Scientist: A tyrosine stands out at this site, beside a proline in a helix, with an exposed strand nearby. The target is an acyl-CoA thioesterase from Alphaproteobacteria: MATFKVTRKIRFGQTDAAGITYYPRLVEMINDIVEDFFADVVKFSYKEMIVETDYGVPTVNLNVTFKRPAELEDYVDWYLNVTKIGRSSFTVEIEAKVGETDILSAIVTLAYIKGKGAIMKSHPLPTHVKNIMKDYMK

The starting minibinder has 64 residues: MNINMNAAILELFRQMRLLAREKGDDALYRRYMAYILQKIAEGRIDPEEVRRIFREFEREYESR

Predicted structure:
Amino acid sequence: MATFKVTRKIRFGQTDAAGITYYPRLVEMINDIVEDFFADVVKFSYKEMIVETDYGVPTVNLNVTFKRPAELEDYVDWYLNVTKIGRSSFTVEIEAKVGETDILSAIVTLAYIKGKGAIMKSHPLPTHVKNIMKDYMK
Amino acid sequence: MNINMNAAILELFRQMRLLAREKGDDALYRRYMAYILQKIAEGRIDPEEVRRIFREFEREYESR
């Protein structure tokens, strides 16, 4: 079992005037980690998926437990594992830490779709994508 | 603090972010997002109220 890990520095644009990261930015960073997983592990970047072909992975449910805010110039370690693989959906668990301090945990459910707008439909996950995701199951 | 968001709320947040980027006004986006997230954490918001708040957010740009 593998865990996807990436470290990100908290920058000024992600903080309030006191240098504290607030909830909307943390939610955006959760989305960034899923995007990074697809680019770096699945090798099916959002540019290839959404722009060059006609697929997508919109988030359909997000559950976040906020434990402690991150601060300007903190180095946040993000961890991602897969917890469920469905026919046309999957669920990941994400944890964020600064050193030993827990910042948040999240459960993110995404759907795999084909098409855009009104013609958007669920679509089975490609077998090779599911096989890669299985290596990251906990 | 725990927050749960469904697809409808997540889509509205995405639309708010895109509009804020188009208008170059990150501060207004931060204010409305913090307000919505606080209400969700208190268990006092549903998708219809989020849509109403998003329309109010859009109207802030109509006066510019």

How do they meet?

Colleague: Every structure and outcome here is a computed prediction, with no measurement behind it. The binder's opening strand pairs with the target strand running from V60 to F66, and its first two helices reach the target's Y22, Y23, P24, R25 and E28. Each candidate is compared with the incumbent, the best design so far.

Scientist: Does R30K, in the binder's second helix, improve binding, or is it a liability?

Colleague: Neither; it's predicted to be neutral, so the incumbent stays. Lysine loses arginine's hydrogen bonds to the target's G13, T15 and Y22 and rests against R25. New packing elsewhere may compensate.

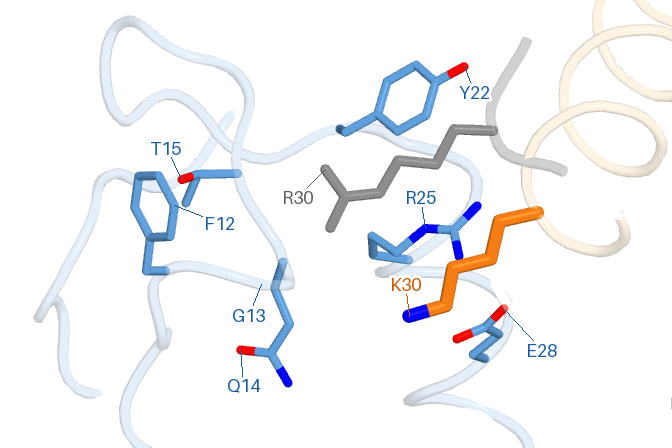
R30K near the target's Y22 and R25, with the old side chain gray, the new one orange and target residues blue. Throughout, dashed lines are the polar contacts of just the one model drawn; only those that persist from model to model count as bonds in the text.

Scientist: Do I3A, N4M, L10E and M33P together compromise binding?

Colleague: Yes, severely in the prediction, which finds no reliable placement. Binder I3 lay against the target's F66, N4 hydrogen-bonded to N61, L10 touched L62, and M33 met P24. Burying a charge or putting proline in a helix could each be costly, but the effects are inseparable.

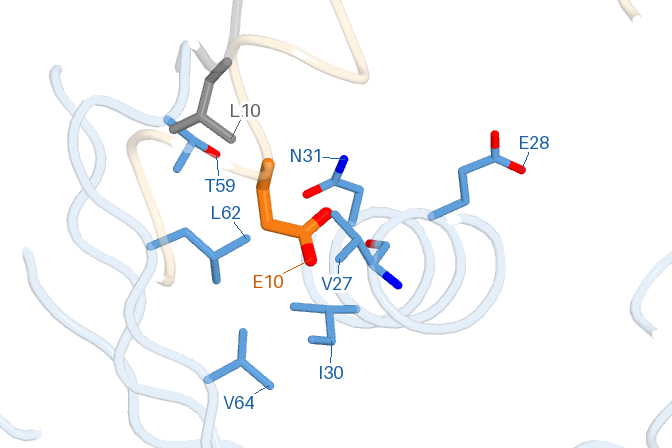
L10E, overlaid on the earlier pose, near the target's V27, T59 and L62.

Scientist: After M5L, how well does it bind?

Colleague: Probably better, by the prediction, and it becomes the incumbent. Leucine keeps methionine's backbone hydrogen bond and packing with the target's L62, though the bond to N61 goes. Its less flexible side chain may suit that nonpolar spot.

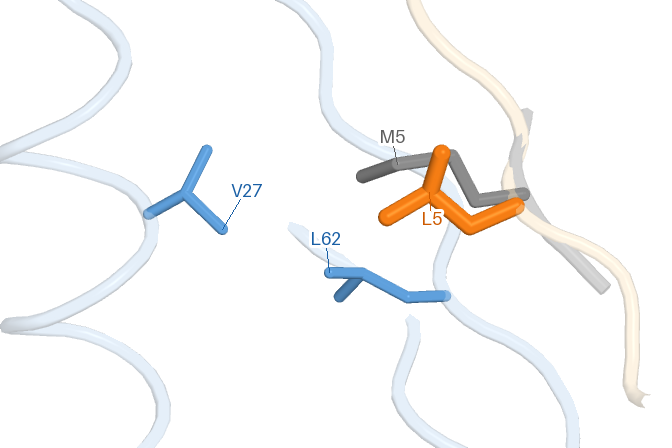
M5L beside the target's V27 and L62.

Scientist: Is combining I3V, R30Q, M33G and A34N a neutral change?

Colleague: No, it's predicted to be beneficial, and all four carry forward. Valine packs against the target's V64 instead of Y23 and F66. Glutamine removes a positive charge beside the target's R25 and hydrogen-bonds to its backbone. Glycine gives up contact with E28, while asparagine adds a hydrogen bond to the Y23 backbone. No single substitution can claim the gain.

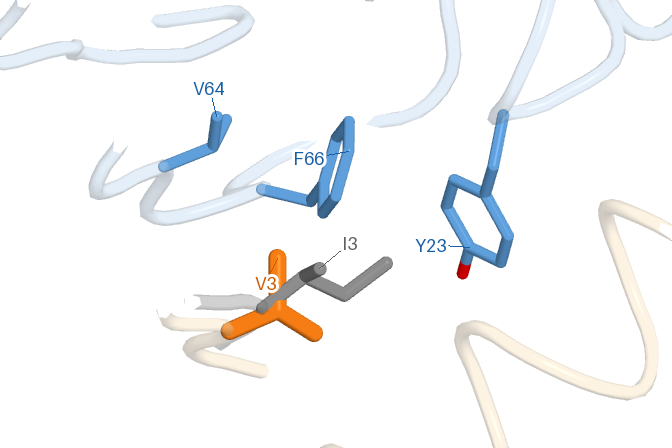
I3V near the target's Y23, V64 and F66.

Scientist: Does the candidate with V3I and L5M bind more tightly than the incumbent?

Colleague: No, less tightly in the prediction, so it's dropped. Both reversions keep their backbone pairing, and isoleucine even adds contact with the target's F66. The contacts don't explain the loss, though it fits the earlier preference for leucine at binder position 5.

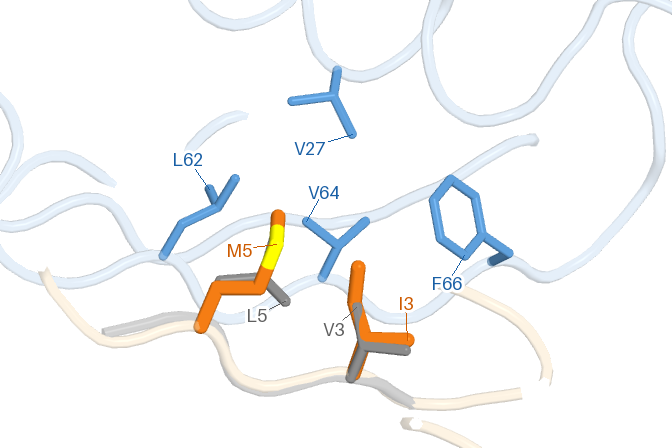
V3I and L5M beside the target's V27, L62, V64 and F66.

Scientist: E62D: keep or toss?

Colleague: Either; predicted binding is unaffected, and the incumbent stands. Neither acid at this position in the binder's third helix makes lasting contact with the target.

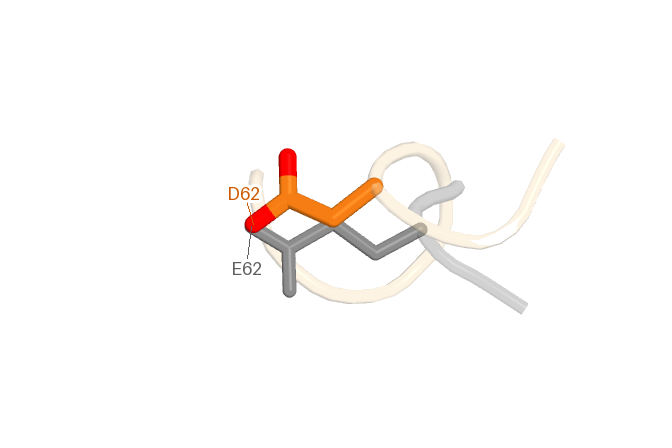
E62D, with no target residue close enough to draw.

Scientist: Do N2K, L37I, F57M and E62D together help or hurt?

Colleague: They improve predicted binding, giving a new incumbent. Lysine trades asparagine's hydrogen bonds to the target's N63, V64 and T65 for packing against T65. Isoleucine covers the target's Y23 and P24, as leucine did, and binder positions 57 and 62 stay off the interface. Binder V3 also gains contact with the target's F66. Closer packing may be responsible, but the credit belongs to the group.

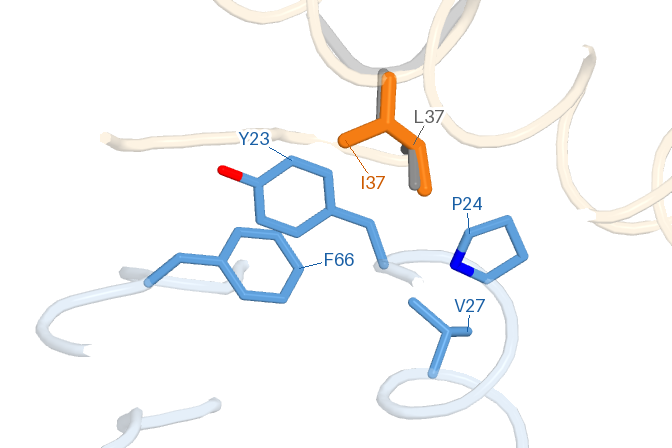
L37I near the target's Y23, P24, V27 and F66.

Scientist: Do M1L and K2L compromise binding?

Colleague: Yes, predicted binding falls sharply, so both are discarded. Leucine at binder position 1 retains the contacts with the target's Y23 and F66, but at position 2 it only grazes V64 and T65. The binder shifts, and its Q38 leaves the target's Y23. Either substitution could be the cause.

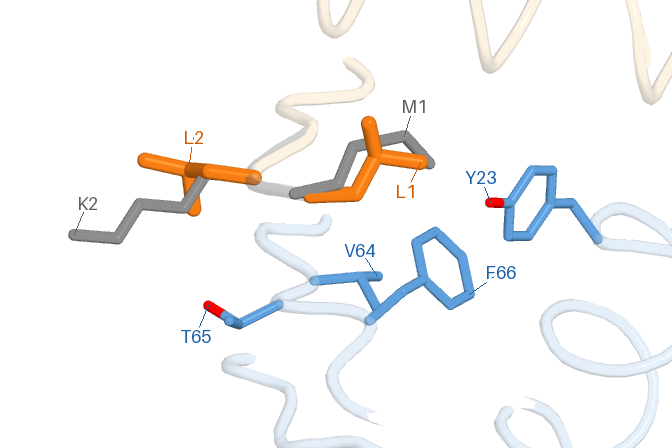
M1L and K2L beside the target's Y23, V64, T65 and F66.

Scientist: How well does it bind after I37A?

Colleague: Probably far less well; the prediction no longer settles on a bound arrangement, so isoleucine stays. It covered the target's Y23 and P24, and alanine's lone methyl is presumably too small to shield those rings.

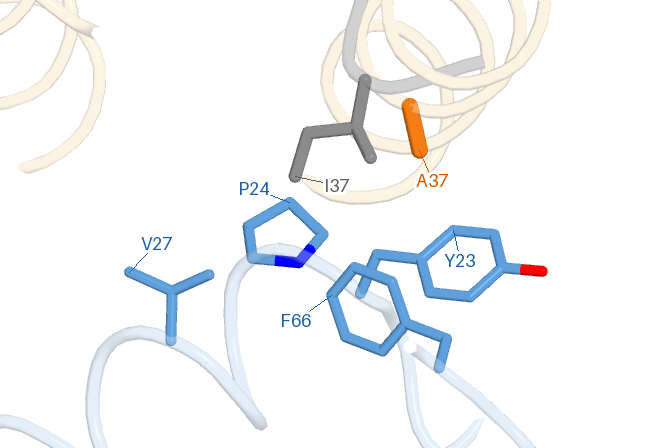
I37A, overlaid on the earlier pose, near the target's Y23, P24 and F66.

Scientist: Is R17H, in the first helix, neutral?

Colleague: No, it's predicted to be detrimental and isn't kept. Arginine lay against the target's E28. Histidine does too, and adds a hydrogen bond, but being shorter and mostly uncharged, it may complement the acid less well.

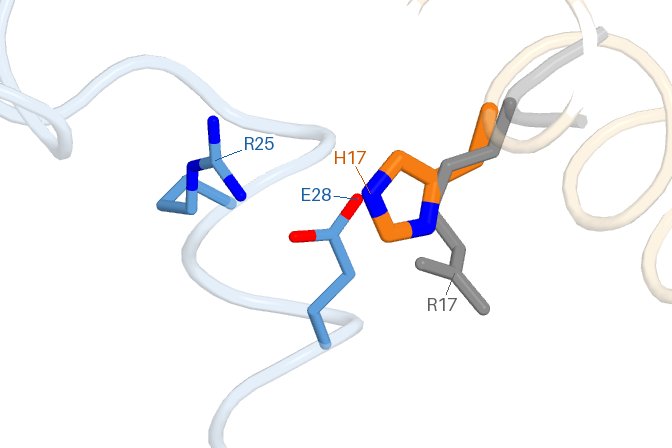
R17H near the target's R25 and E28.

Scientist: With A7E, L10A, R31L and N34Q, does it bind more tightly?

Colleague: No, it's expected to bind far less tightly, with no dependable pose, and the incumbent remains. Binder A7 sat against the target's V60, L10 against T59 and L62, and N34 against Y22, Y23 and P24, while R31 only brushed Y22. Crowding at 7, a cavity at 10 or a lost hydrogen bond at 34 could all contribute.

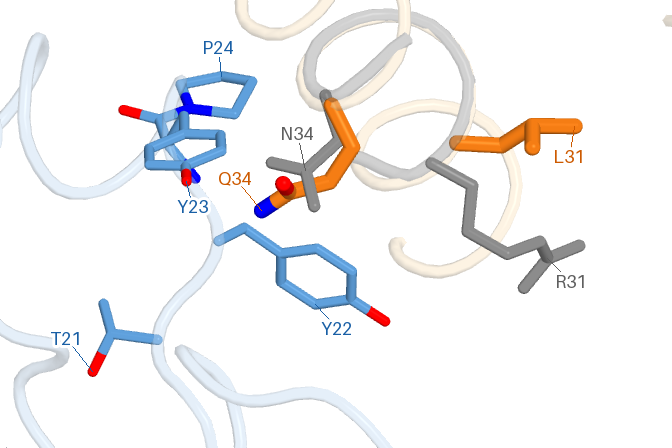
N34Q and R31L, overlaid on the earlier pose, near the target's Y22, Y23 and P24.

Scientist: M1Q, L5A, L10E and Q30R: keep or toss?

Colleague: Toss; predicted binding is much worse, and the binder's placement becomes uncertain. The first three remove nonpolar side chains that met the target's F66, V27 and L62, and the fourth returns a positive charge beside R25. Lost hydrophobic cover is a plausible cause, though nothing is isolated.

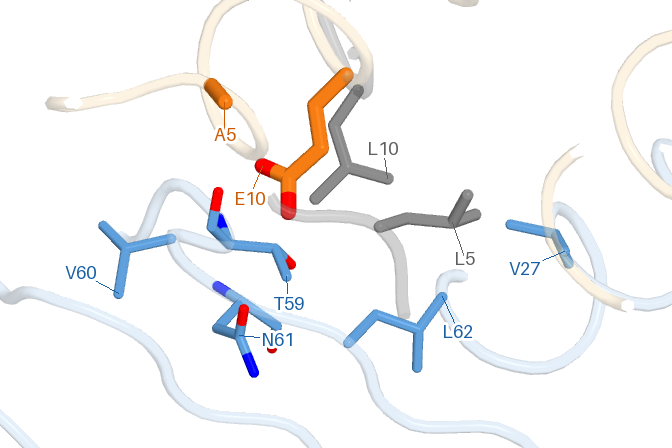
L10E and L5A, overlaid on the earlier pose, near the target's V27, T59 and L62.

Scientist: Are M1L and L10V an improvement or a liability?

Colleague: A large predicted liability, so neither stays. Binder position 1 keeps its contacts, but the shorter valine reaches only the target's T59, losing L62, and binder V3 loses F66. Both candidates containing M1L fare badly, which casts suspicion on it, although it never appears alone.

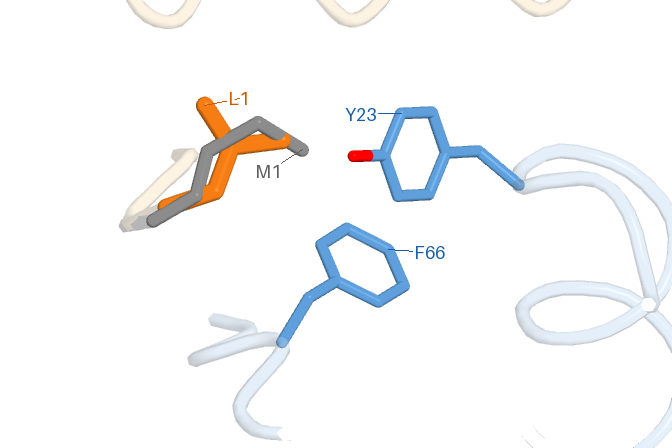
M1L beside the target's Y23 and F66.

Scientist: Does Y29E compromise binding?

Colleague: Yes, greatly in the prediction, so tyrosine remains. It lay against the target's P24 and hydrogen-bonded to E28. Glutamate scarcely reaches Y22 and P24, and binder I37 loses P24 too. Likely causes are the missing ring and a negative charge near the target's E28.

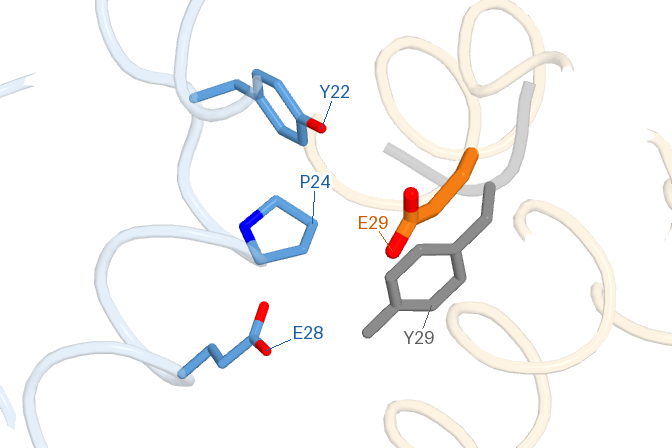
Y29E near the target's Y22, P24 and E28.

Scientist: After R17K and I36V, how well does it bind?

Colleague: Probably better, according to the prediction, and both enter the incumbent. Where arginine only packed against the target's E28, lysine also forms a salt bridge, despite the nearby positive R25. Binder position 36 has no persistent target contact before or after. That points toward lysine, but valine could act through the fold.

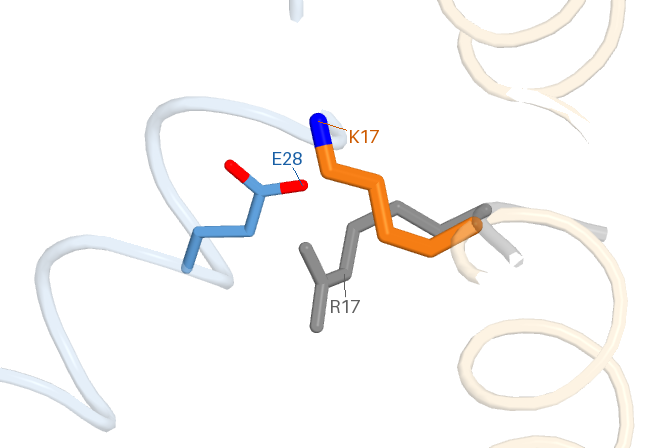
R17K beside the target's E28.

Scientist: Is K23R a neutral change?

Colleague: Yes, neutral as predicted binding goes, and it isn't adopted. Neither side chain engages the target, and the charge is preserved. Binder F13 loses contact with the target's P24 at no evident cost.

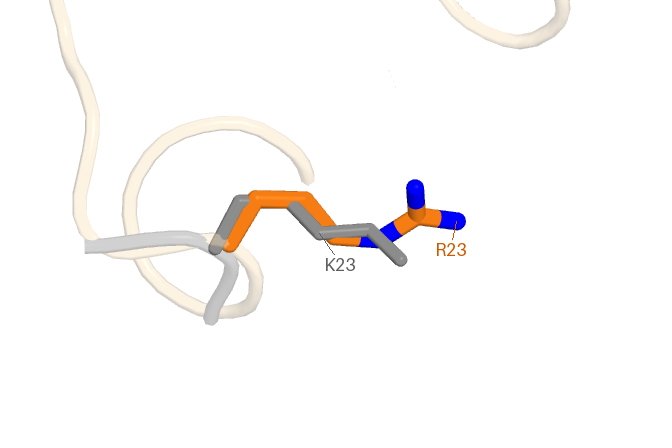
K23R, with no target residue near enough to show.

Scientist: With Q38F and E42R, is binding tighter?

Colleague: No, it's predicted to be about as tight, so the incumbent holds. Glutamine touched the target's Y23, phenylalanine makes no stable contact, and binder position 42 stays clear throughout. The glutamine contact seems dispensable.

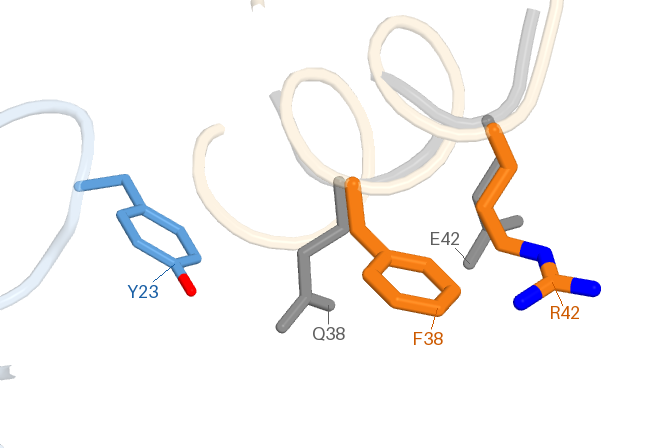
Q38F and E42R, with the target's Y23.

Scientist: Which design comes out best overall?

Colleague: The incumbent that gained R17K and I36V. It also carries N2K, I3V, M5L, R30Q, M33G, A34N, L37I, F57M and E62D. Its interface is confidently modelled, and its predicted binding is far better than the start's: MKVNLNAAILELFRQMKLLAREKGDDALYQRYGNYVIQKIAEGRIDPEEVRRIFREMEREYDSR

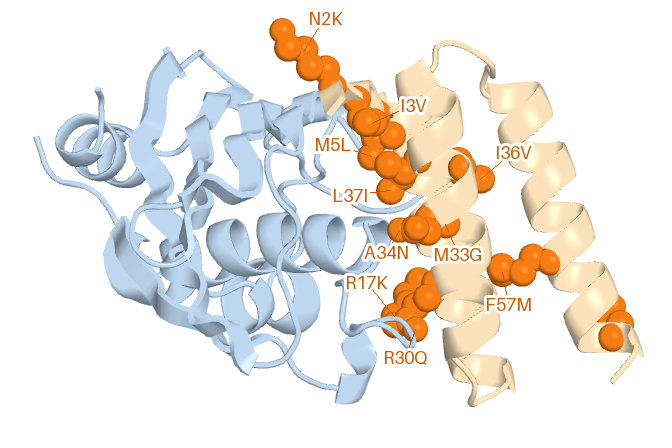
The final complex, with the target pale blue, the binder pale orange and side chains differing from the start as orange spheres.

Scientist: So what does this target want from a binder?

Colleague: The predictions favor backbone pairing from binder positions 1, 3, 5 and 7 to the target's F66, V64, L62 and V60, backed by nonpolar side chains. Leucine beats methionine at 5, while M1 and L10 look worth preserving, on evidence from combined substitutions. The target's Y23 and P24 call for a substantial hydrophobic side chain at binder position 37, and P24 and E28 suit tyrosine at 29.

Less certainly, the predictions favor lysine at 17 to pair with the target's E28, and glutamine at 30 and asparagine at 34 to hydrogen-bond around R25 and Y23. They argue against alanine at 37, glutamate at 29 and histidine at 17, and probably against shrinking or charging the leucine at 10.